Designing a minibinder for a bacterial oxidoreductase

The target is a bacterial F420-dependent oxidoreductase of the PPOX class, family TIGR03618. The binding site lies mostly on its beta strands, bordered by loops and a stretch of helix.

Target sequence: MEIVEAEEFLKHNHQGVLVARKRDGSLQMTLVSSVIDGQGRVILTARERTYKVKNIRRNPQISLLVFGDRFHGSNYIQIDGRAEIVRHPEAMDIVIDWYRQLNGEHPKWDEYREKVKAEGRIAMRVTIEKVGPQNRR

Starting binder, 70 residues: QEFITKEKVRAAANKLQQAAERYAKENNSDSAEFSLVKKLSPEEFDTILEIFKQGFKLGLFPEDFGDDEQ

A model of the two together, with the target as the first chain:
């Protein structure tokens, strides 16, 4: 699967499992909602004090399994990539765009901005390096 | 019959984690490369995936799941 095909899949499928590495090298898996930005990077958000953010700050190599619709072809993809942690104030616009892609317009954006600040919610911006399932012919 | 709960979602994620860790250990002991699904039967993976999809539909969102700040 080409990266551009994975980008198209990610525009339409948002439910996934994020895989980060713990300090001892074992895997941490969490459910996340993903979107893709205008530059083909995957956007995730999380509260900054969670273990996934700590682990990704230490080791930015991640995998993401995103679920597809079985009736429309591939049931899933796996991407492997490198995450960049984006903190405030830069994170706010990214988190808002993430929310908008998933949910549409928030009825009260000022309340949402305050919620994001209160939670310490930041963005993780992933450059895609590999996509799968990769079947070599 | 069975309700999907946060605990069932967490258990499904743990099973997926164990399968992925088995793959990485058996195939590339010096590498971070892994497959999330190869060490699961198709039936096991389909069950896990259905639990995740139901969790998402019911709003059992994962920010607390496997990553709670305790």
């Amino acid at each position: 699967m080409e990266i551009v095909e994975a980008e198209e899949f990610l525009k339409h499928n948002h439910q996934g499992v994020l895989v980060a590495r713990k300090r001892d090298g074992s895997l941490q898996m969490t459910l996340v909602s993903s979107v893709i930005d205008g530059q083909g990077r995957v956007i995730l958000t999380a509260r900054e004090r969670t273990y996934k953010v700590k682990n990704i700050r230490r080791n930015p190599q991640i995998s993401l399994l995103v679920f597809g619709d079985r009736f429309h072809g591939s049931n899933y993809i796996q991407i492997d990539g490198r995450a960049e942690i984006v903190r405030h104030p830069e994170a706010m616009d990214i988190v808002i765009d993430w929310y908008r892609q998933l949910n549409g317009e928030h009825p009260k954006w000022d309340e949402y901005r305050e919620k994001v600040k209160a939670e310490g919610r930041i963005a993780m911006r992933v450059t895609i390096e590999k996509v799968g399932p990769q079947n070599r012919r | 019959q069975e309700f999907i709960t946060k605990e069932k979602v967490r258990a499904a994620a743990n099973k997926l984690q164990q399968a992925a860790e088995r793959y990485a250990k058996e195939n590339n002991s010096d590498s971070a490369e892994f497959s999330l699904v190869k060490k699961l039967s198709p039936e096991e993976f389909d069950t896990i995936l259905e639990i995740f999809k139901q969790g998402f539909k019911l709003g059992l969102f994962p920010e607390d799941f496997g990553d709670d700040e305790q």

All structures and effects on binding described here are computer predictions, not laboratory measurements. Replacements are always in the binder, and each variant is compared with the reference, the best design so far.

Would the F34Q variant bind the target less well than the starting design? No, it is predicted to bind about as well, so the reference stands. The binder's loop residue F34 rests against target V19, L27 and S63, and its backbone hydrogen-bonds to target Q78. Glutamine only grazes that last residue, suggesting that the ring's contacts bring little net benefit.

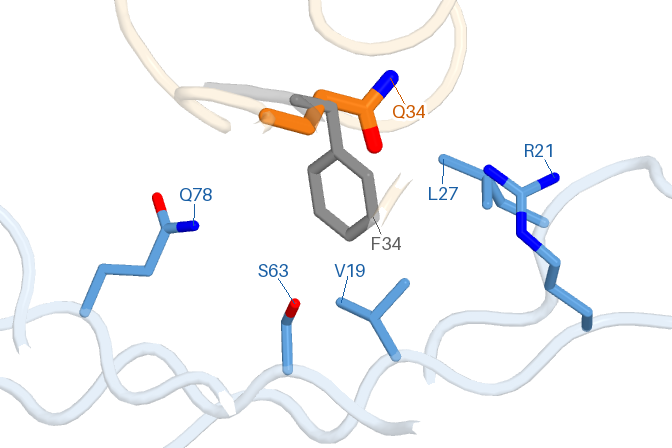
F34Q is shown with the old side chain gray, the new one orange, and target V19, R21, L27, S63 and Q78 blue. Here and below, any dashes link polar atoms that lie close in one sampled model; the text follows the consensus of the predictions, so the two can differ.

What happens to binding in the F56L/E63W variant? It likely stays put in the model. In the binder's second helix, leucine keeps F56's contact with target Q15 but loses target L31, V32 and F67. At loop position 63, a salt bridge to target R121 gives way to packing against target W98. Gains and losses may cancel, and neither replacement is kept.

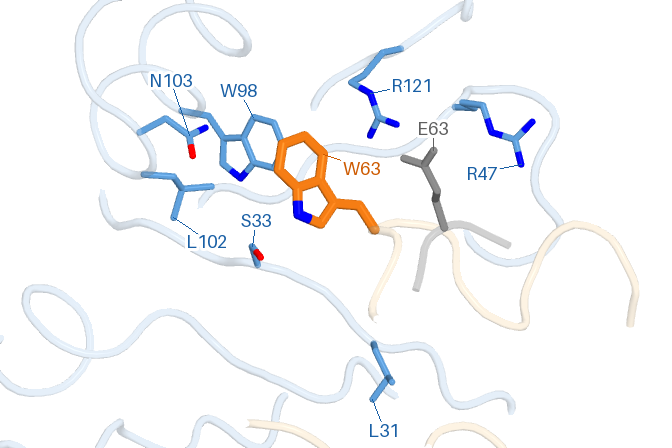
E63W is shown with nearby target residues, including R47, W98 and R121.

How should the A13E/E21G variant be ranked against the reference? Far below it in predicted binding. In the binder's first helix, A13 brushes target M29, while E21 leans on target L27 and hydrogen-bonds to its backbone. The variant cannot be placed reliably, so its contacts are unknown. A charge beside methionine could be unfavorable, as could a helix-loosening glycine.

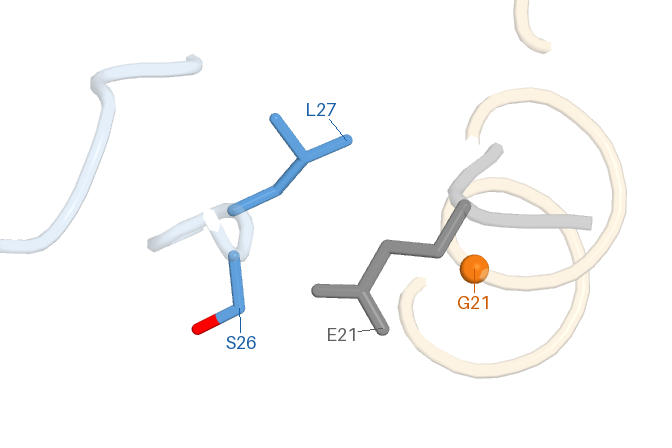
E21G is shown beside target S26 and L27.

What does L36E/D67E do to binding? It is predicted to impair it. The binder's loop residue L36 nestles among target V19, L65 and Q78. In the binder's tail, D67 hydrogen-bonds to target Q28 and the backbone of target Y51 and K52, and pairs with that lysine's charge. No trustworthy arrangement emerges for the variant, but charging a greasy contact or lengthening a closely fitted acid could each be costly.

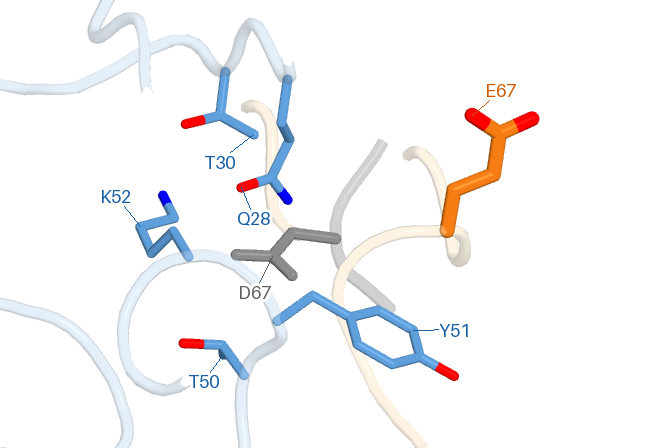
D67E is shown with target Q28, T30, T50, Y51 and K52.

Suppose E63D/F65D were present. Would this become a poorer binder? No, it is expected to be about as good, and the reference stays. The shorter acid at loop position 63 loses the salt bridge to target R121. Aspartate at 65 gives up packing against target T30 and L31 and merely skims target R47. The contacts do not explain why this costs so little.

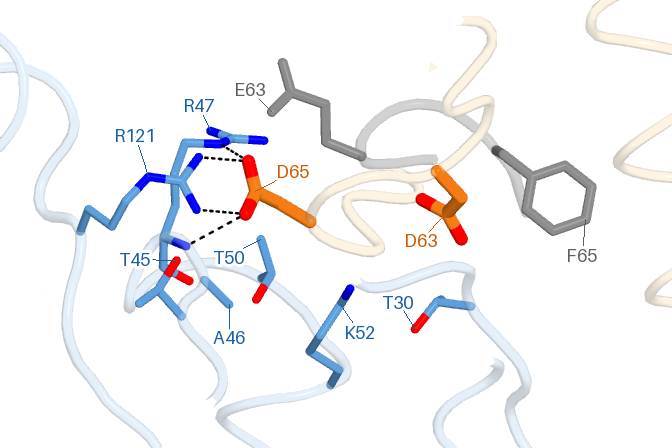
E63D/F65D is shown near target T30, R47, K52 and R121, with the old binder overlaid on the new pose.

Would the F34D variant bind less well than the reference? No, it is predicted to bind better, and it becomes the reference. Aspartate sheds the ring's contacts with target V19, L27 and S63 but keeps the backbone hydrogen bond to target Q78, while binder V37 gains contact with target L65. Since glutamine removes the ring without benefit, aspartate's charge or shorter reach probably matters.

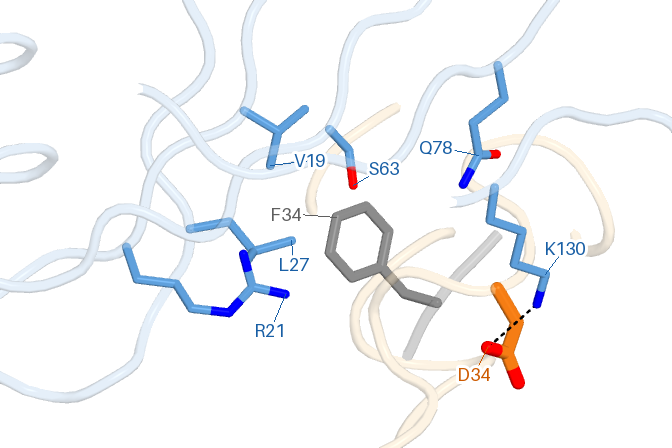
F34D is shown with target V19, R21, L27, S63, Q78 and K130.

What happens to binding in the S31L/E69Q variant? It goes up in the prediction, and both replacements are carried forward. The binder's loop residue S31 has no lasting partner, whereas leucine meets target L27. Tail position 69 makes only glancing contacts before and after. The backbone of binder S29 also gains a hydrogen bond to target R21. The nonpolar leucine pairing is a plausible cause, though neither replacement is tested alone.

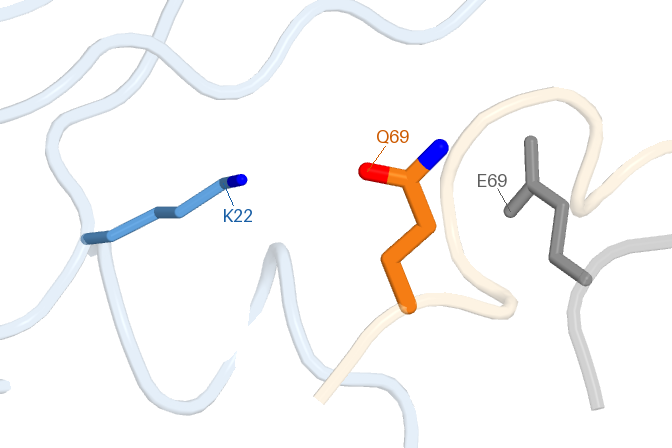
E69Q is shown near target K22, with the old binder overlaid on the new pose.

How should the D34F/L36F variant be ranked? Far below the reference in computed binding. In the reference, binder D34 now hydrogen-bonds to target Y76 and touches target P133; phenylalanine instead lies against target Y76 and Q78. At 36, the ring leaves leucine's place by target V19 and L65 for target M29. Binder S35 loses its hydrogen bonds to target Q78, suggesting that the added bulk unseats the loop.

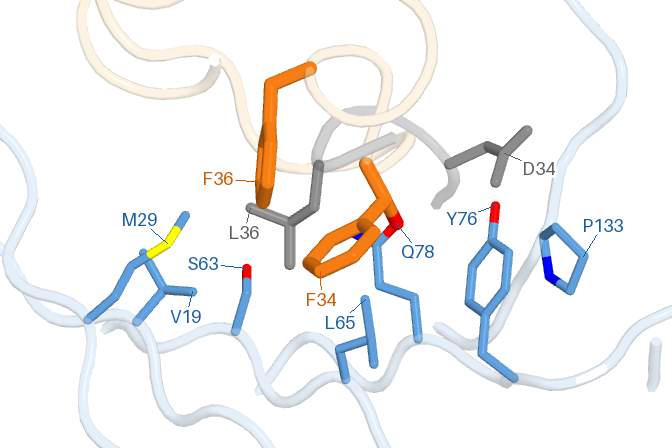
D34F/L36F is shown with target V19, M29, S63, L65, Y76, Q78 and P133.

What does A20Y/Q69F do to binding? It severely impairs predicted binding. Binder A20, in the first helix, lightly touches target L27 and M29, and binder Q69 grazes target K22 and Y51. The variant's placement is uncertain. Tyrosine may not fit where alanine does, but the tail replacement could also contribute.

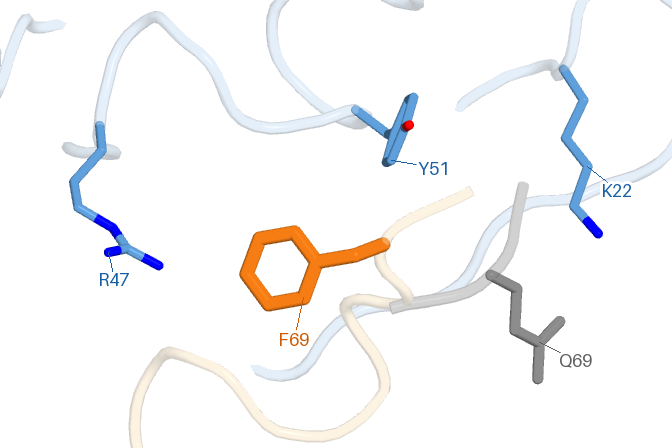
Q69F is shown near target K22, R47 and Y51, with the variant overlaid on the earlier design's pose.

Suppose S29G/F61V were present. Would this become a poorer binder? No, a better one by prediction, and it becomes the reference. Both loop positions keep their contacts: a backbone hydrogen bond from 29 to target R21, and packing from 61 against target L31. Binder D67 gains a salt bridge to target K52, while binder E63 loses hydrogen bonds to target R47 and K52. These shifts offer no clear explanation.

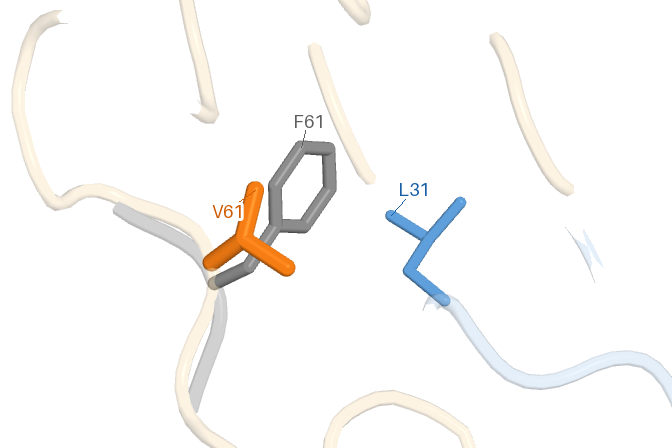
F61V is shown beside target L31.

Would the L40G/Q70M variant bind less well than the reference? Yes, far less well in the model. The binder's loop residue L40 just reaches target R137, and glycine has no stable contact. Methionine at the binder's tip keeps target Y51 and adds target K54. Meanwhile, binder E33, D34 and S35 lose hydrogen bonds to target D80, Y76 and Q78, respectively, perhaps because glycine loosens their loop.

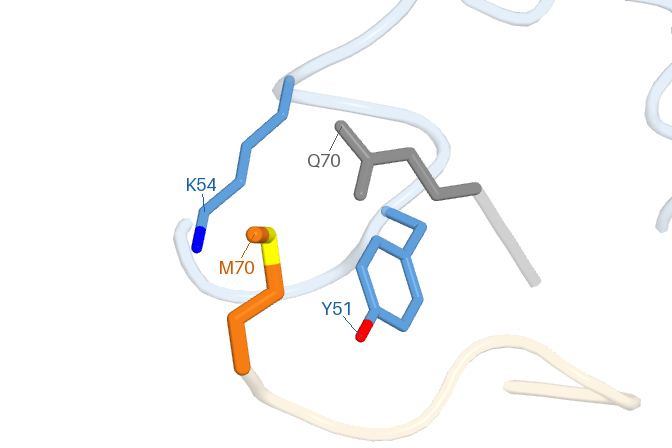
Q70M is shown near target Y51 and K54, with the old binder overlaid on the new pose.

What happens to binding with D34F alone? It is predicted to drop sharply. Aspartate's hydrogen bond to target Y76 and contact with target P133 disappear, and phenylalanine hardly reaches target Q78. Binder E33 and S35 also lose hydrogen bonds to target D80 and Q78. The aspartate seems to hold this loop against the target's strands.

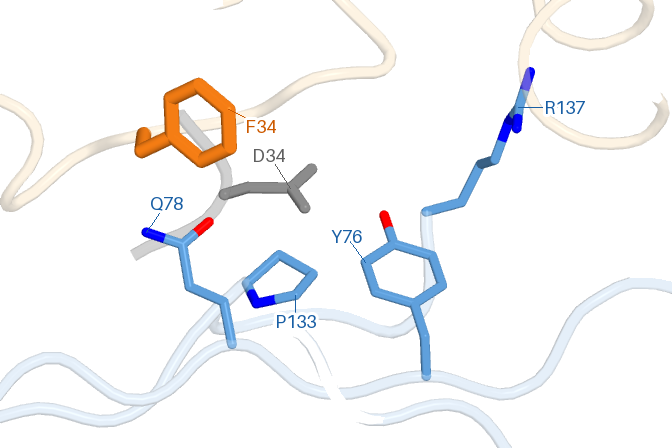
D34F is shown with target Y76, Q78, P133 and R137.

How should the A32L/E33D variant be ranked? Level with the reference in predicted binding, so it is not adopted. Loop position 32 only skims target Q78 and D80 with either side chain. Position 33 trades a backbone hydrogen bond to target D80 for packing against target P133 and Q134 and a bond to the latter's backbone. Binder D34 loses its bond to target Y76, so the exchange may be even.

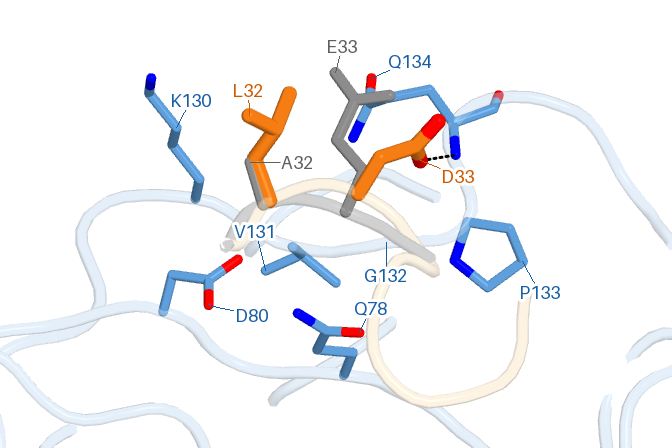
A32L/E33D is shown with target residues including Q78, D80, P133 and Q134.

What does V37S/F52L do to binding? It leaves modelled binding about unchanged, and the reference remains. Serine in the loop gives up valine's packing against target L65 and Y76. In the second helix, leucine keeps target L31 and F67 but loses target V17. New contacts, from binder L31 to target V19 and binder L49 to target Y76, may compensate.

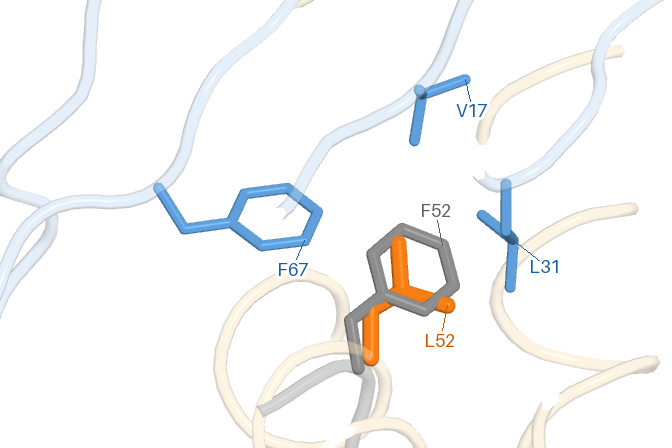
F52L is shown with target V17, L31 and F67.

Suppose A13L/E33D were present. Would this become a poorer binder? No, it is predicted to be a better one, and both replacements are kept. In the first helix, alanine scarcely meets target M29, whereas leucine settles against target V17 and M29. Binder D33 again engages target P133 and Q134, and binder F65 gains a backbone-to-backbone hydrogen bond with target L31. Because E33D brings no gain alongside A32L, the fuller hydrophobic packing may be responsible, though A13L is not tested alone.

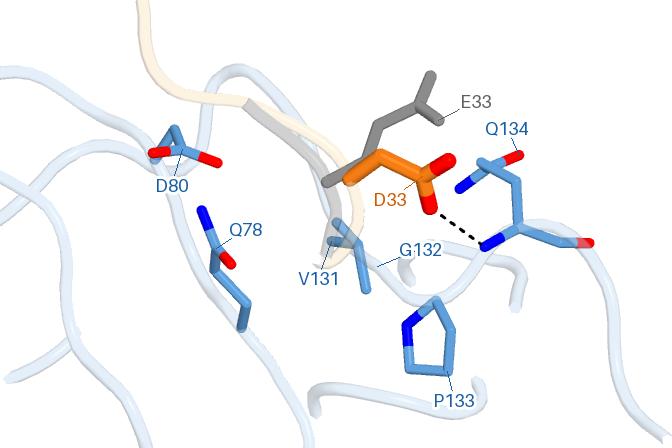
E33D is shown with target Q78, D80, V131, G132, P133 and Q134.

Would the L36K variant bind less well than the reference? Yes, much less well by prediction. Lysine touches target M29 and L65 and hydrogen-bonds to target Q78, but loses leucine's contact with target V19. The backbone bonds from binder positions 35 and 36 to target Q78 also vanish. A charged side chain appears ill suited to this largely nonpolar spot.

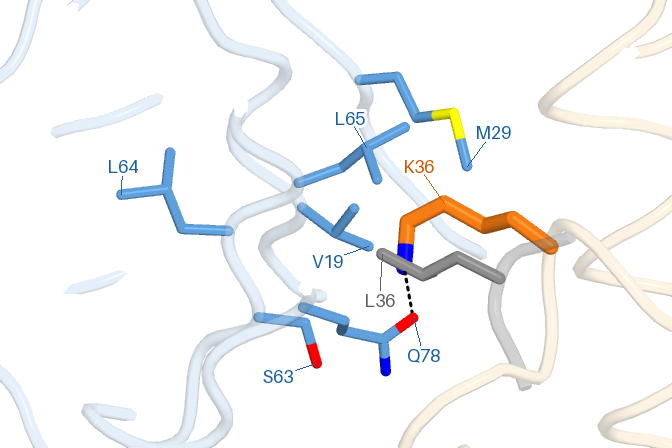
L36K is shown with target V19, M29, S63, L64, L65 and Q78.

What happens to binding in the D33T/L36T variant? It is expected to go down. Loop position 33 shifts from target P133 and Q134 to target Q78, K130 and V131. Threonine at 36 hydrogen-bonds to target Q78 but lacks leucine's packing against target V19 and L65. It may be too small and polar, although either replacement could contribute.

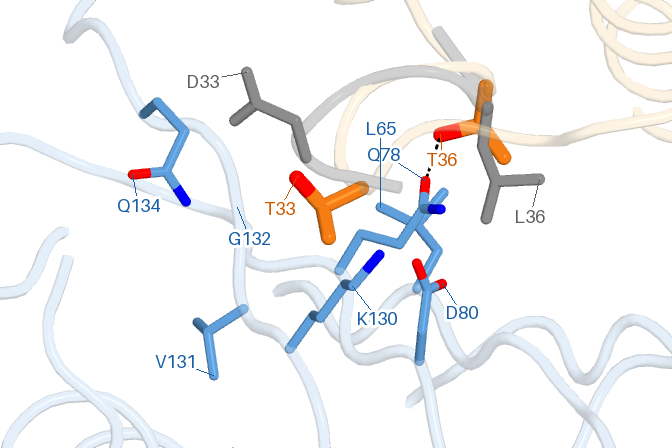
D33T/L36T is shown with target residues including L65, Q78, K130, V131 and Q134.

The best design overall carries A13L/S29G/S31L/E33D/F34D/F61V/E69Q. It ranks far above the start in predicted binding, and its interface is modelled with confidence.

Its sequence: QEFITKEKVRAALNKLQQAAERYAKENNGDLADDSLVKKLSPEEFDTILEIFKQGFKLGLVPEDFGDDQQ

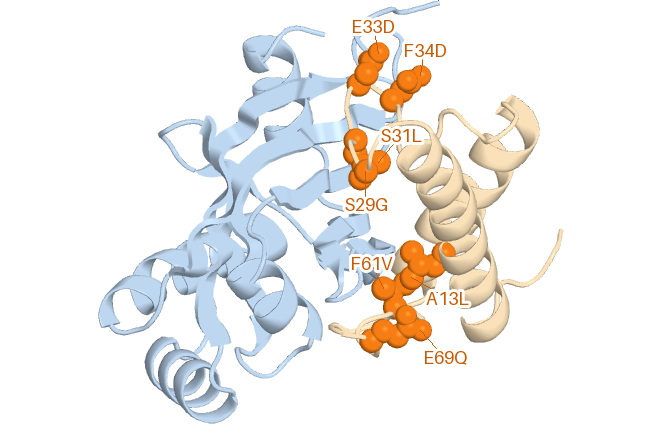
The final complex is shown with the target pale blue, the binder pale orange, and side chains that differ from the start as orange spheres.

Against this target, the predictions most clearly favor a binder loop hydrogen-bonded to target Q78, with aspartate at 34 and leucine at 36 against target V19 and L65. They also favor designs with leucine at 13 by target V17 and M29 and leucine at 31 by target L27, though each arrives with a partner replacement. The best model keeps binder Q17 and E21 bonded to the backbone of target L27, a nonpolar second-helix face over target L31 and F67, and binder D67 beside target K52.

Binder positions 37, 52, 56, 63 and 65 tolerate the paired replacements tried. The predictions disfavor restoring phenylalanine at 34 and every variant that puts a charged, polar or aromatic residue at 36. On evidence from pairs only, they also suggest caution with a charge at 13, bulk at 20, glycine at 21 or 40, and a longer acid at 67.